A binder to this site on protein Syd, from Aeromonas hydrophila subsp. hydrophila, has to cover exposed leucines, methionines and tryptophans while accommodating the charged and polar groups among them. Burying the greasy side chains is generally favorable, but stripping water from their polar neighbors carries a cost.

Target sequence: MSDQVLSALEHFFLRWQRDGEARRGLPLCEWEADWRSPCELDEPKEGRVAWRPHRRAEPADFTAMNEALELTLHPAAQALFGGWFSRPVPCLYKGLRLEFVLPWNEADLDLLKENLIGHLLMLRKLKRSPSLFIATTRNEMTLVSLDNESGQVWLEWLDSGRRLVLAPSLPAFLERLETLPQ

The starting binder, a helical miniprotein of 91 residues: GKEARKPIQIIKALLIEKRASKPRNKERYARILISEAIAIIQKFESGPGFEALIERLIEKLKNVSDSDEFLDELIDLADEILEEIEKADAQ

Predicted complex (target, then binder):
């Protein structure tokens, strides 16, 4: 599971990098001296820095979070959130536009963990089974989420609690991602 | 007390944390937090005061921004929601 997630994501990022770099060169983002990332390439110029998604040498540890929640995050989610640093990368899944919720740096991973904890507490209060937001969509009330028990990938409506299966697993979901033309 | 109070307090605390930090992706968390607030209010509250607050939250979702001003507006709105909960508890 963990290796399949990391491999599928790496293949997607390599396609995205190849397509984007051929058209526009390396992607640029705003540079901030106190908000650095291993994704950053070269020195900043005019307040912007070139970057690429960065696979972590050591996966992030979710043990403390799991203990605090009394809930073990699905291995696919741990691989996704703990395996890579990145800026948002818009992509398509069968026509659905989405952006993954990935951390930029270690401090951003801490923010992600806090927001995941809050989200899981909200779902518990709403009497909904635990799911983990993994991407945002263009629809304000929907998320792409991972079912913590089964590992299915859902399109989830937060207002109603409706959940629609997009893929049987995160690797299957990632393998079908398409890059945007731009 | 009201079942919505603690969840809204948690949402407000997370908004304040976003306001104090510098990640460019404030929009994605703000969207999630607004949506959670709507879901909590819809589940546990009723009446025209709460209906008006839900309409304002929906309007914020249409114009999500990563600006500090937008986050300040959400924090103020969270306080208004907490005030409305307190009024409902007093009755």
């Amino acid at each position: 599971m963990s290796d399949q997630v990391l491999s599928a994501l790496e293949h997607f990022f390599l396609r995205w990098q190849r397509d984007g770099e051929a058209r526009r060169g390396l992607p640029l983002c705003e540079w901030e001296a106190d908000w650095r990332s291993p994704c950053e390439l070269d020195e900043p110029k005019e307040g912007r820095v070139a970057w690429r998604p960065h696979r972590r040498a050591e996966p992030a540890d979710f043990t403390a979070m799991n203990e605090a929640l009394e809930l073990t995050l699905h291995p696919a989610a741990q691989a996704l959130f703990g395996g890579w640093f990145s800026r948002p990368v818009p992509c398509l899944y069968k026509g659905l536009r989405l952006e993954f919720v990935l951390p930029w740096n270690e401090a951003d991973l801490d923010l992600l963990k806090e927001n995941l904890i809050g989200h899981l507490l909200m779902l518990r209060k709403l009497k909904r089974s635990p799911s983990l937001f993994i991407a945002t969509t263009r629809n304000e009330m929907t998320l792409v989420s991972l079912d913590n028990e089964s590992g299915q990938v859902w399109l989830e409506w937060l207002d109603s609690g409706r959940r629609l299966v997009l893929a049987p697993s995160l690797p299957a979901f990632l393998e079908r991602l398409e890059t945007l033309p731009q | 007390g009201k079942e919505a109070r603690k969840p809204i307090q948690i949402i407000k605390a997370l908004l304040i944390e976003k306001r104090a930090s510098k990640p460019r992706n404030k929009e994605r968390y703000a969207r999630i937090l607004i949506s959670e607030a709507i879901a909590i209010i819809q589940k546990f509250e009723s009446g025209p005061g709460f209906e008006a607050l839900i309409e304002r939250l929906i309007e914020k979702l249409k114009n999500v921004s990563d600006s500090d001003e937008f986050l300040d507006e959400l924090i103020d709105l969270a306080d208004e929601i907490l005030e409305e909960i307190e009024k409902a508890d007093a009755q």

All structures and outcomes were computed by comparing predicted interfaces, and none was measured. Each design was made from the best so far, called the parent. Mutations were always in the binder, and target residues are marked as Syd's.

The first design changed Lys22 to Pro, at a loop position that formed a salt bridge with Syd's Asp34. The mutation was expected to reduce affinity. Proline lay against Syd's Trp35, while neighboring Pro23 left Syd's Trp35 and Leu111 for Glu32. The lost charge pair and the shifted loop probably both contributed.

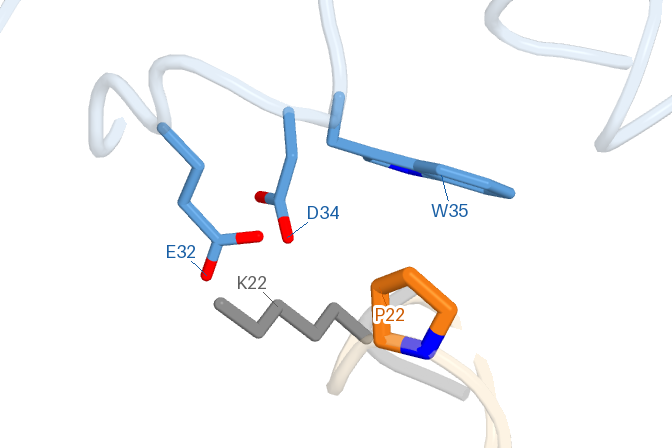
Lys22 to Pro near Syd's Glu32, Asp34 and Trp35, with the old side chain gray, the new one orange and target residues blue. The close-ups each come from a single predicted structure, whose polar contacts are dashed; a bond that most other predictions lack is treated as absent in the text.

The second combined Glu3 to Asp, Arg28 to Asn and Phe44 to Tyr. Glu3 and Phe44 had touched Syd's Lys125, while Arg28 bonded to Syd's Asp108 and the backbone of Phe100 and Leu102. Affinity was expected to fall sharply. The binder could not be placed reliably, so no contacts explained the loss.

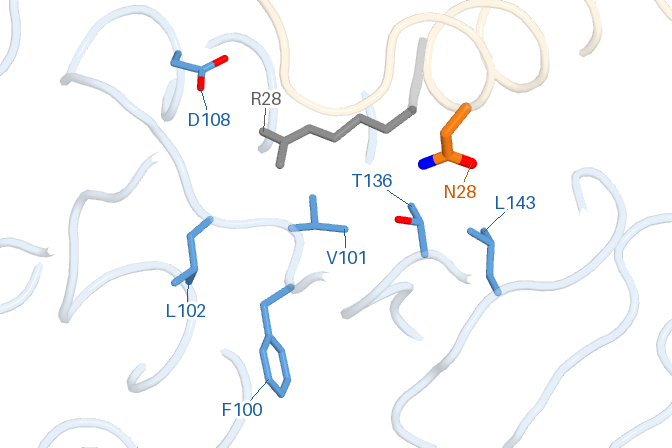
Arg28 to Asn, with Syd's Phe100, Val101, Leu102 and Asp108.

Arg28 to Ile then changed that same arginine, in the second helix, on its own. Predicted affinity was essentially unchanged. Isoleucine gave up the polar bonds and rested on Syd's Thr136, suggesting that those bonds were dispensable or that new packing offset them.

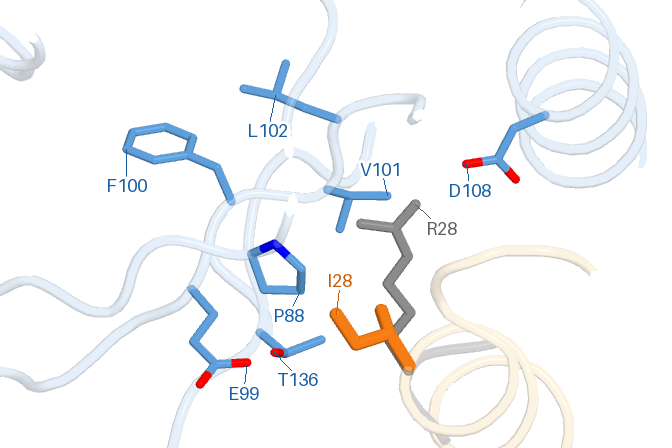
Arg28 to Ile among Syd's Phe100, Val101, Asp108 and Thr136.

Next came Lys22 to His, Arg24 to Asp and Ile40 to Asn. Lys22 and Arg24 had paired with Syd's Asp34 and Glu30, respectively, and Ile40 lay against Syd's Met122, Lys125 and Leu126. The set was expected to reduce affinity greatly, and no trustworthy binding mode emerged. Removing positive charges near acids and making a hydrophobic contact polar were both plausible causes.

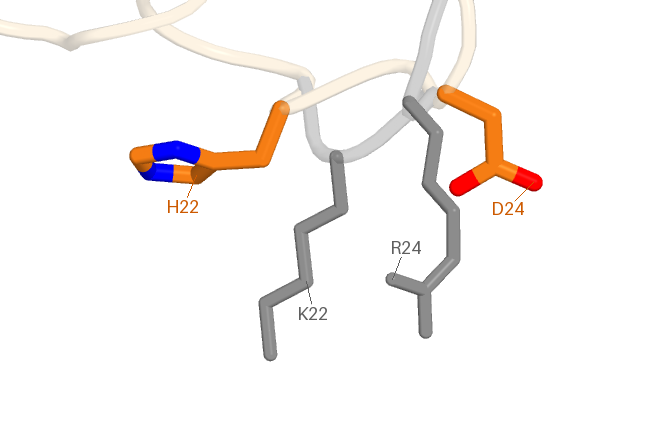
Arg24 to Asp and Lys22 to His, with the parent laid onto the new pose.

The fifth design carried Pro7 to Ile, Lys22 to Arg and Asn25 to Lys. Pro7, in the first helix, had touched Syd's Met122 and Lys125. In the loop, Lys22 paired with Syd's Asp34, and Asn25 grazed Syd's Leu102 and Asp108. Lower affinity was predicted. Arg22 kept the salt bridge and Lys25 added others to Syd's Glu30 and Glu32, but Ile10 and Ile11 came off Syd's Met122. Exposed charge pairs may have been worth too little to pay for the rearrangement.

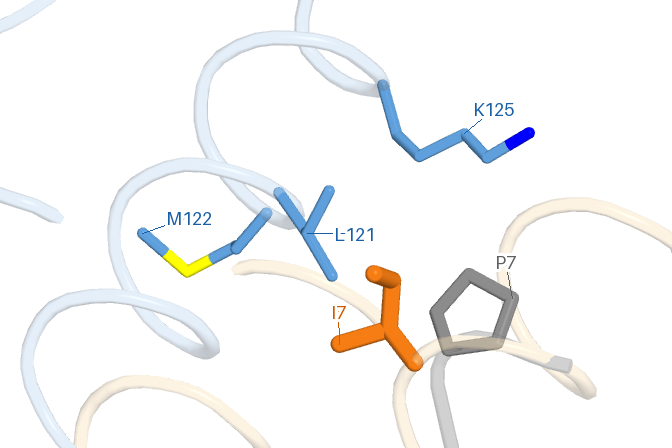
Pro7 to Ile beside Syd's Leu121, Met122 and Lys125.

Glu36 to Leu altered a second-helix residue that hydrogen-bonded to Syd's His119 and leaned on Met122. This mutation was expected to reduce affinity severely. Leucine touched both residues but could not form the bond. It probably covered the histidine's polar edge without offering a partner or leaving room for water.

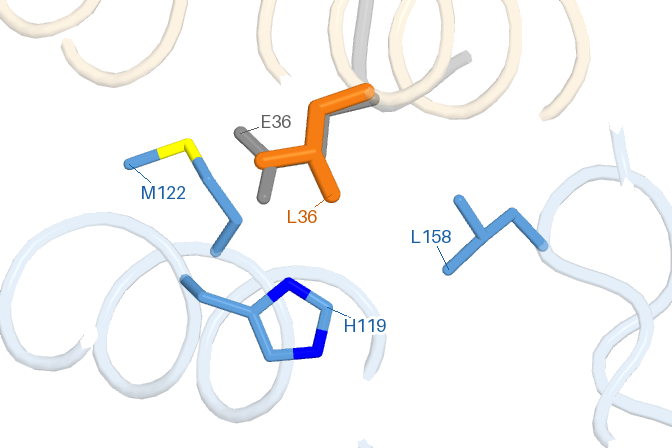
Glu36 to Leu with Syd's His119, Met122 and Leu158.

Arg24 to Pro replaced a loop residue that paired with Syd's Glu30 but also sat near the like charge of Syd's Arg87. The change was expected to enhance affinity, and this design became the parent. Proline nestled against Syd's Trp35, Arg87 and Trp104. A neutral ring that fitted the aromatic surface, relieved repulsion and stiffened the loop was a likely explanation.

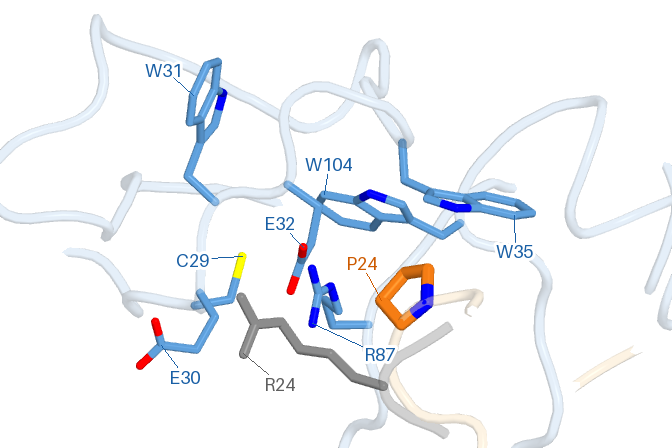
Arg24 to Pro near Syd's Glu30, Trp35, Arg87 and Trp104.

Pro23 to Leu, Asn25 to Val and Tyr29 to Gln followed. Pro23 had rested on Syd's Trp35 and Leu111, and Asn25 on Syd's Pro88. Tyr29 lay across Syd's Leu111, Leu112 and Asn115 and bonded to Asp108. Expected affinity dropped steeply, and the binder's position became uncertain. Loss of the aromatic ring may have mattered, but could not be separated from the loop changes.

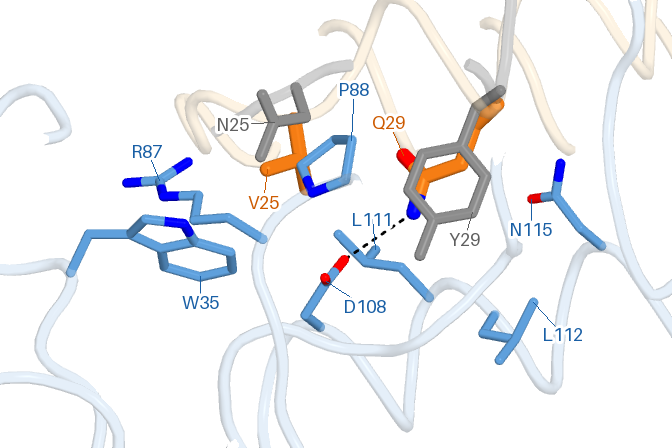
Tyr29 to Gln and Asn25 to Val, with Syd's Pro88, Asp108, Leu111, Leu112 and Asn115.

The ninth design joined Glu17 to Arg, Arg28 to Asn and Ser35 to Met. Glu17 had sat on Syd's Leu111 near the like-charged Glu114, and Arg28 bonded to Syd's Leu102 backbone and Asp108. Ser35 touched Syd's Met141 and bonded to the Glu140 backbone. Together the mutations were expected to enhance affinity, and all were carried forward. Arg17 formed a salt bridge with Syd's Glu114, Asn28 hydrogen-bonded to Syd's Glu99 and Thr136, and Met35 spread over a patch including Syd's Met141, Leu143 and Leu158. Better charge matching and fuller hydrophobic burial could each have helped.

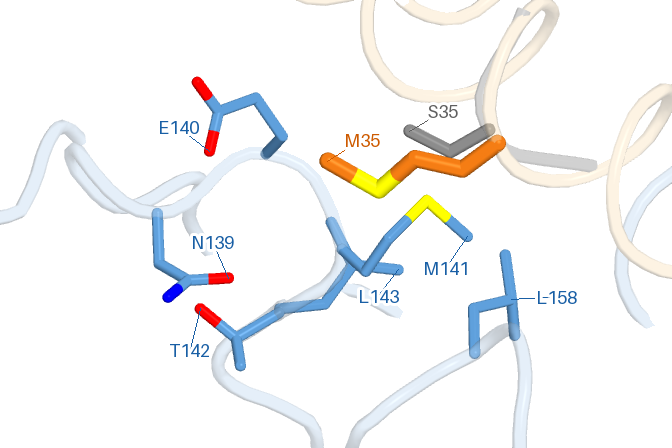
Ser35 to Met beside Syd's Glu140, Met141, Leu143 and Leu158.

Lys18 to Val, Pro23 to Ser and Ile58 to Arg were made together. Lys18 had contacted Syd's Leu111 and Asn115, Pro23 lay on Syd's Trp35 and Leu111, and Ile58, in the third helix, had no consistent partner. Predicted affinity rose, making this the parent. Val18 only brushed the target, but Ser23 hydrogen-bonded to Syd's Asp108, as did Asn25, and Arg58 reached Syd's Asp159. These polar contacts may explain the gain, though no mutation was isolated.

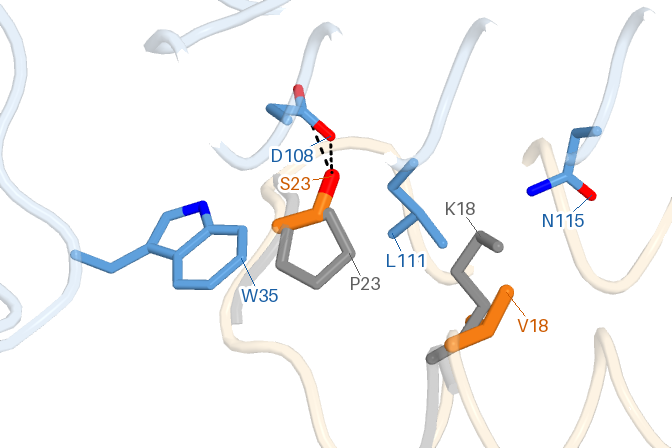
Pro23 to Ser and Lys18 to Val, with Syd's Trp35, Asp108, Leu111 and Asn115.

The eleventh design changed Lys22 to Val, Pro24 to Gln and Asn25 to Trp. Lys22 had touched Syd's Glu32 and Trp35, Pro24 met Syd's Arg87, Pro88 and Trp104, and Asn25 bonded to Syd's Leu102 backbone and Asp108. A large reduction in affinity was expected. Val22 and Gln24 made no lasting contact, while Trp25 settled on Syd's Trp35, Trp104 and Asp108 in an altered pose. The bulky ring may have displaced a loop no longer braced by proline.

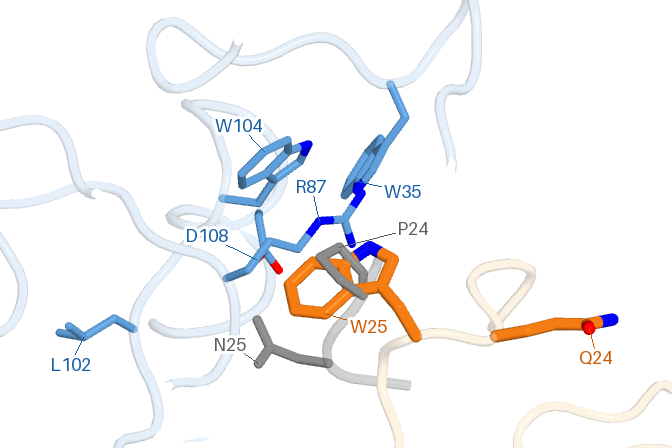
Asn25 to Trp and Pro24 to Gln near Syd's Trp35, Trp104 and Asp108, with the parent laid onto the new pose.

Ser23 to Asn, Glu36 to Ser and Arg58 to Glu replaced the partners of Syd's Asp108, His119 and Asp159, respectively. Affinity was expected to stay about level, so the parent was kept. Asn23 preserved its hydrogen bond, Ser36 touched only Syd's Met122, and Glu58 disengaged. New salt bridges from Lys22 to Syd's Glu32 and Asp34 may have compensated. Unlike leucine, a small serine might also have left the histidine hydrated.

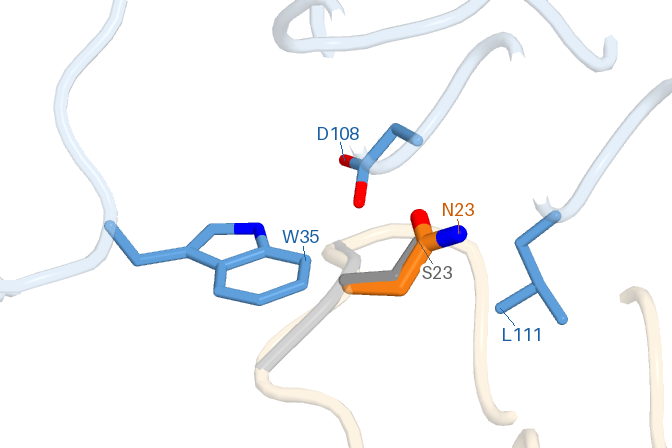
Ser23 to Asn with Syd's Trp35, Asp108 and Leu111.

Another design combined Arg17 to Ile, Arg31 to Gln and Met35 to Val. Arg17 had paired with Syd's Glu114, Arg31 lay on Syd's Thr136, and Met35 covered Syd's Met141, Leu143 and Leu158. Little change in affinity was predicted. Ile17 traded the salt bridge for packing, Val35 fell short of Syd's Leu143, and Gln31 bonded to Syd's Thr137 backbone. With the first helix back on Syd's Met122, gains and losses apparently balanced.

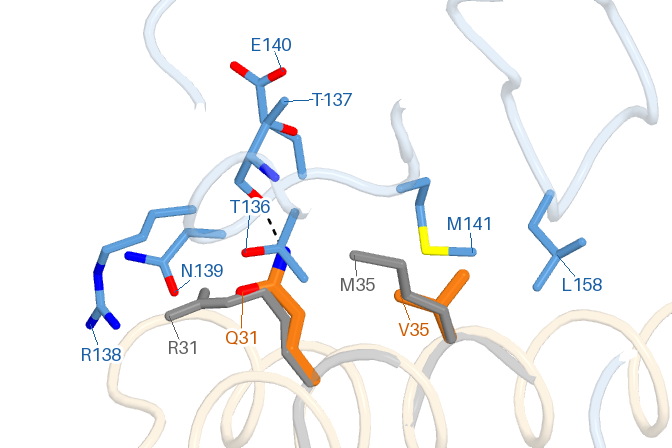
Met35 to Val and Arg31 to Gln near Syd's Thr136, Thr137, Met141 and Leu158.

Val18 to Leu, Lys22 to Pro and Asn28 to Gln came next. Val18 had skimmed Syd's Leu111 and Asn115, Lys22 touched Syd's Glu32 and Trp35, and Asn28 bonded to Syd's Glu99 and Thr136. The combination was expected to leave affinity much as it was. Leu18 stayed peripheral, and Gln28 bonded to Syd's Thr136 and the backbone of Glu99 and Phe100. Pro22 kept the lysine's contacts, and was perhaps tolerated because this parent had no salt bridge there to lose.

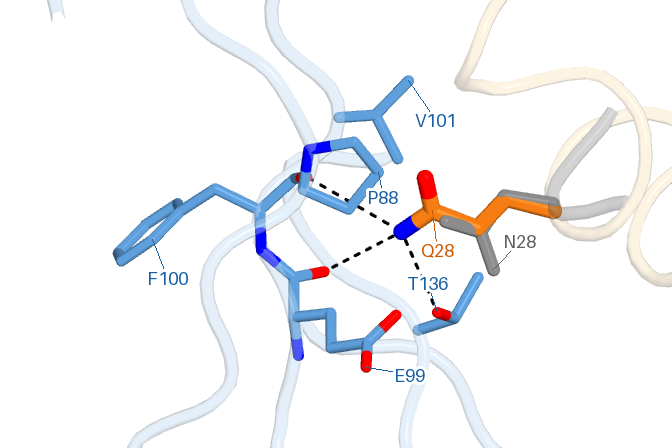
Asn28 to Gln among Syd's Pro88, Glu99, Phe100, Val101 and Thr136.

The fifteenth design introduced Glu36 to His, Gln42 to Met and Lys62 to Arg. Glu36 had bonded to Syd's His119, while Gln42 and Lys62 scarcely reached Syd's Asp159 and Glu140, respectively. Computed affinity held steady. His36 kept the hydrogen bond, suggesting that this position needed polarity more than negative charge. Met42 touched Syd's Asp159, and Arg62 gained a salt bridge to Syd's Glu140 as Arg58 lost its own.

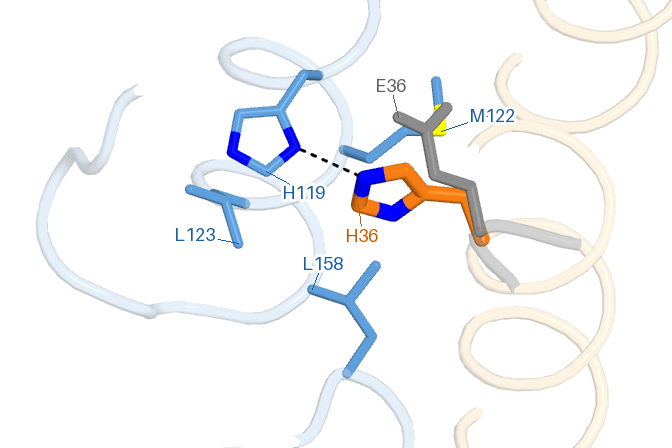
Glu36 to His beside Syd's His119, Met122, Leu123 and Leu158.

Val18 to Phe, Ser23 to Trp and Leu33 to Asp were then combined. Val18 and Leu33 had lightly touched Syd's Asn115, and Ser23 contacted Syd's Trp35 and Asp108. These mutations were expected to reduce affinity. Trp23 still bonded to Syd's Asp108 but moved from Trp35 to Pro103, and Asn25 lost its bond to Syd's Leu102 backbone. Loop crowding was one possible cause, and an unpaired aspartate in the helix another.

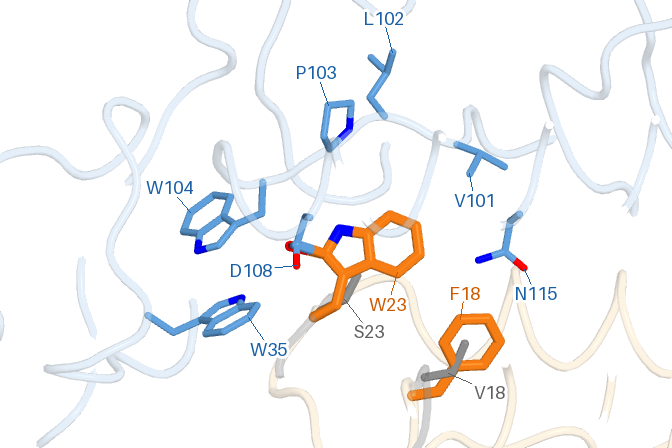
Ser23 to Trp and Val18 to Phe, with Syd's Trp35, Pro103, Asp108 and Asn115.

Tyr29 to Phe removed the hydroxyl from a residue that hydrogen-bonded to Syd's Asp108 and Leu112 backbone. No appreciable shift in affinity was expected. Phenylalanine lost those bonds but still lay on Syd's Val101, Leu111, Leu112 and Asn115, implying that the ring supplied most of this residue's contribution.

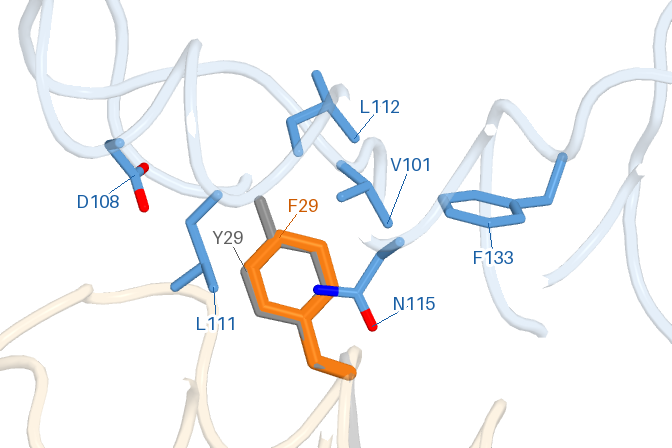
Tyr29 to Phe among Syd's Val101, Asp108, Leu111, Leu112 and Asn115.

Ser21 to Val, Lys22 to Pro and Pro24 to Arg again altered the loop. Ser21 and Lys22 had rested on Syd's Trp35, and Pro24 on Syd's Arg87, Pro88 and Trp104. Predicted affinity was comparable to the parent's. Val21 and Pro22 stayed on Syd's Trp35, with Pro22 adding a backbone hydrogen bond. Arg24 bonded to Syd's Glu30 backbone but again approached Arg87. Proline at 22 may have made up for the one removed at 24.

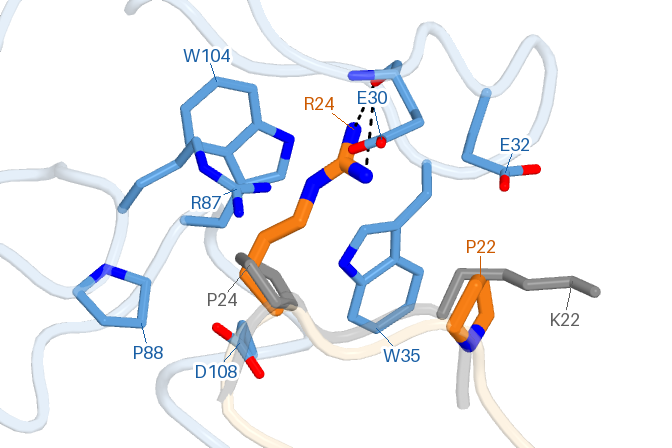
Pro24 to Arg and Lys22 to Pro near Syd's Glu30, Trp35, Arg87 and Trp104.

The tenth design was the best overall and was expected to have far higher affinity than the start. It carried Glu17 to Arg, Lys18 to Val, Pro23 to Ser, Arg24 to Pro, Arg28 to Asn, Ser35 to Met and Ile58 to Arg.

Its sequence: GKEARKPIQIIKALLIRVRASKSPNKENYARILIMEAIAIIQKFESGPGFEALIERLREKLKNVSDSDEFLDELIDLADEILEEIEKADAQ

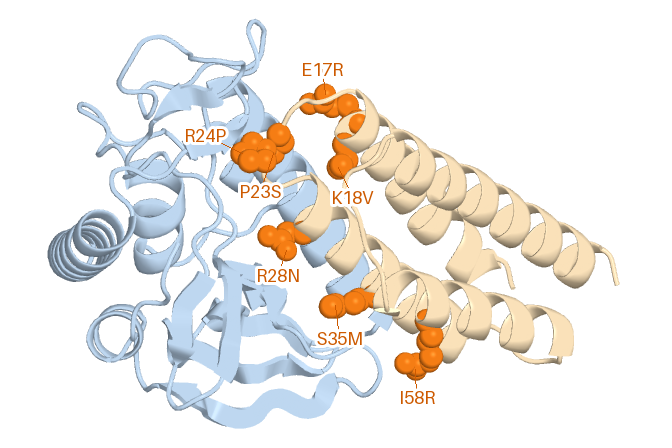
The whole final complex, with Syd pale blue, the binder pale orange and side chains that differ from the start as orange spheres.

The predictions favored a second helix that met Syd's greasy patches with an aromatic ring at 29 and hydrophobic side chains at 32, 35 and 40, although Ile32 was never varied and the case for 35 and 40 rested on combined mutations. Position 36, facing Syd's His119, favored a polar residue, whereas 28 accepted varied chemistry. In the loop, the clearest preference was proline at 24, beside Syd's Arg87 and Trp104, accompanied by small hydrogen-bonding residues at 23 and 25 facing Syd's Asp108. Arginines at 17 and 58 complemented Syd's Glu114 and Asp159 but appeared replaceable. The predictions argued against leucine at 36 and, less directly, against tryptophan at 23 or 25, aspartate at 24 or 33, and smaller polar replacements at 29 or 40.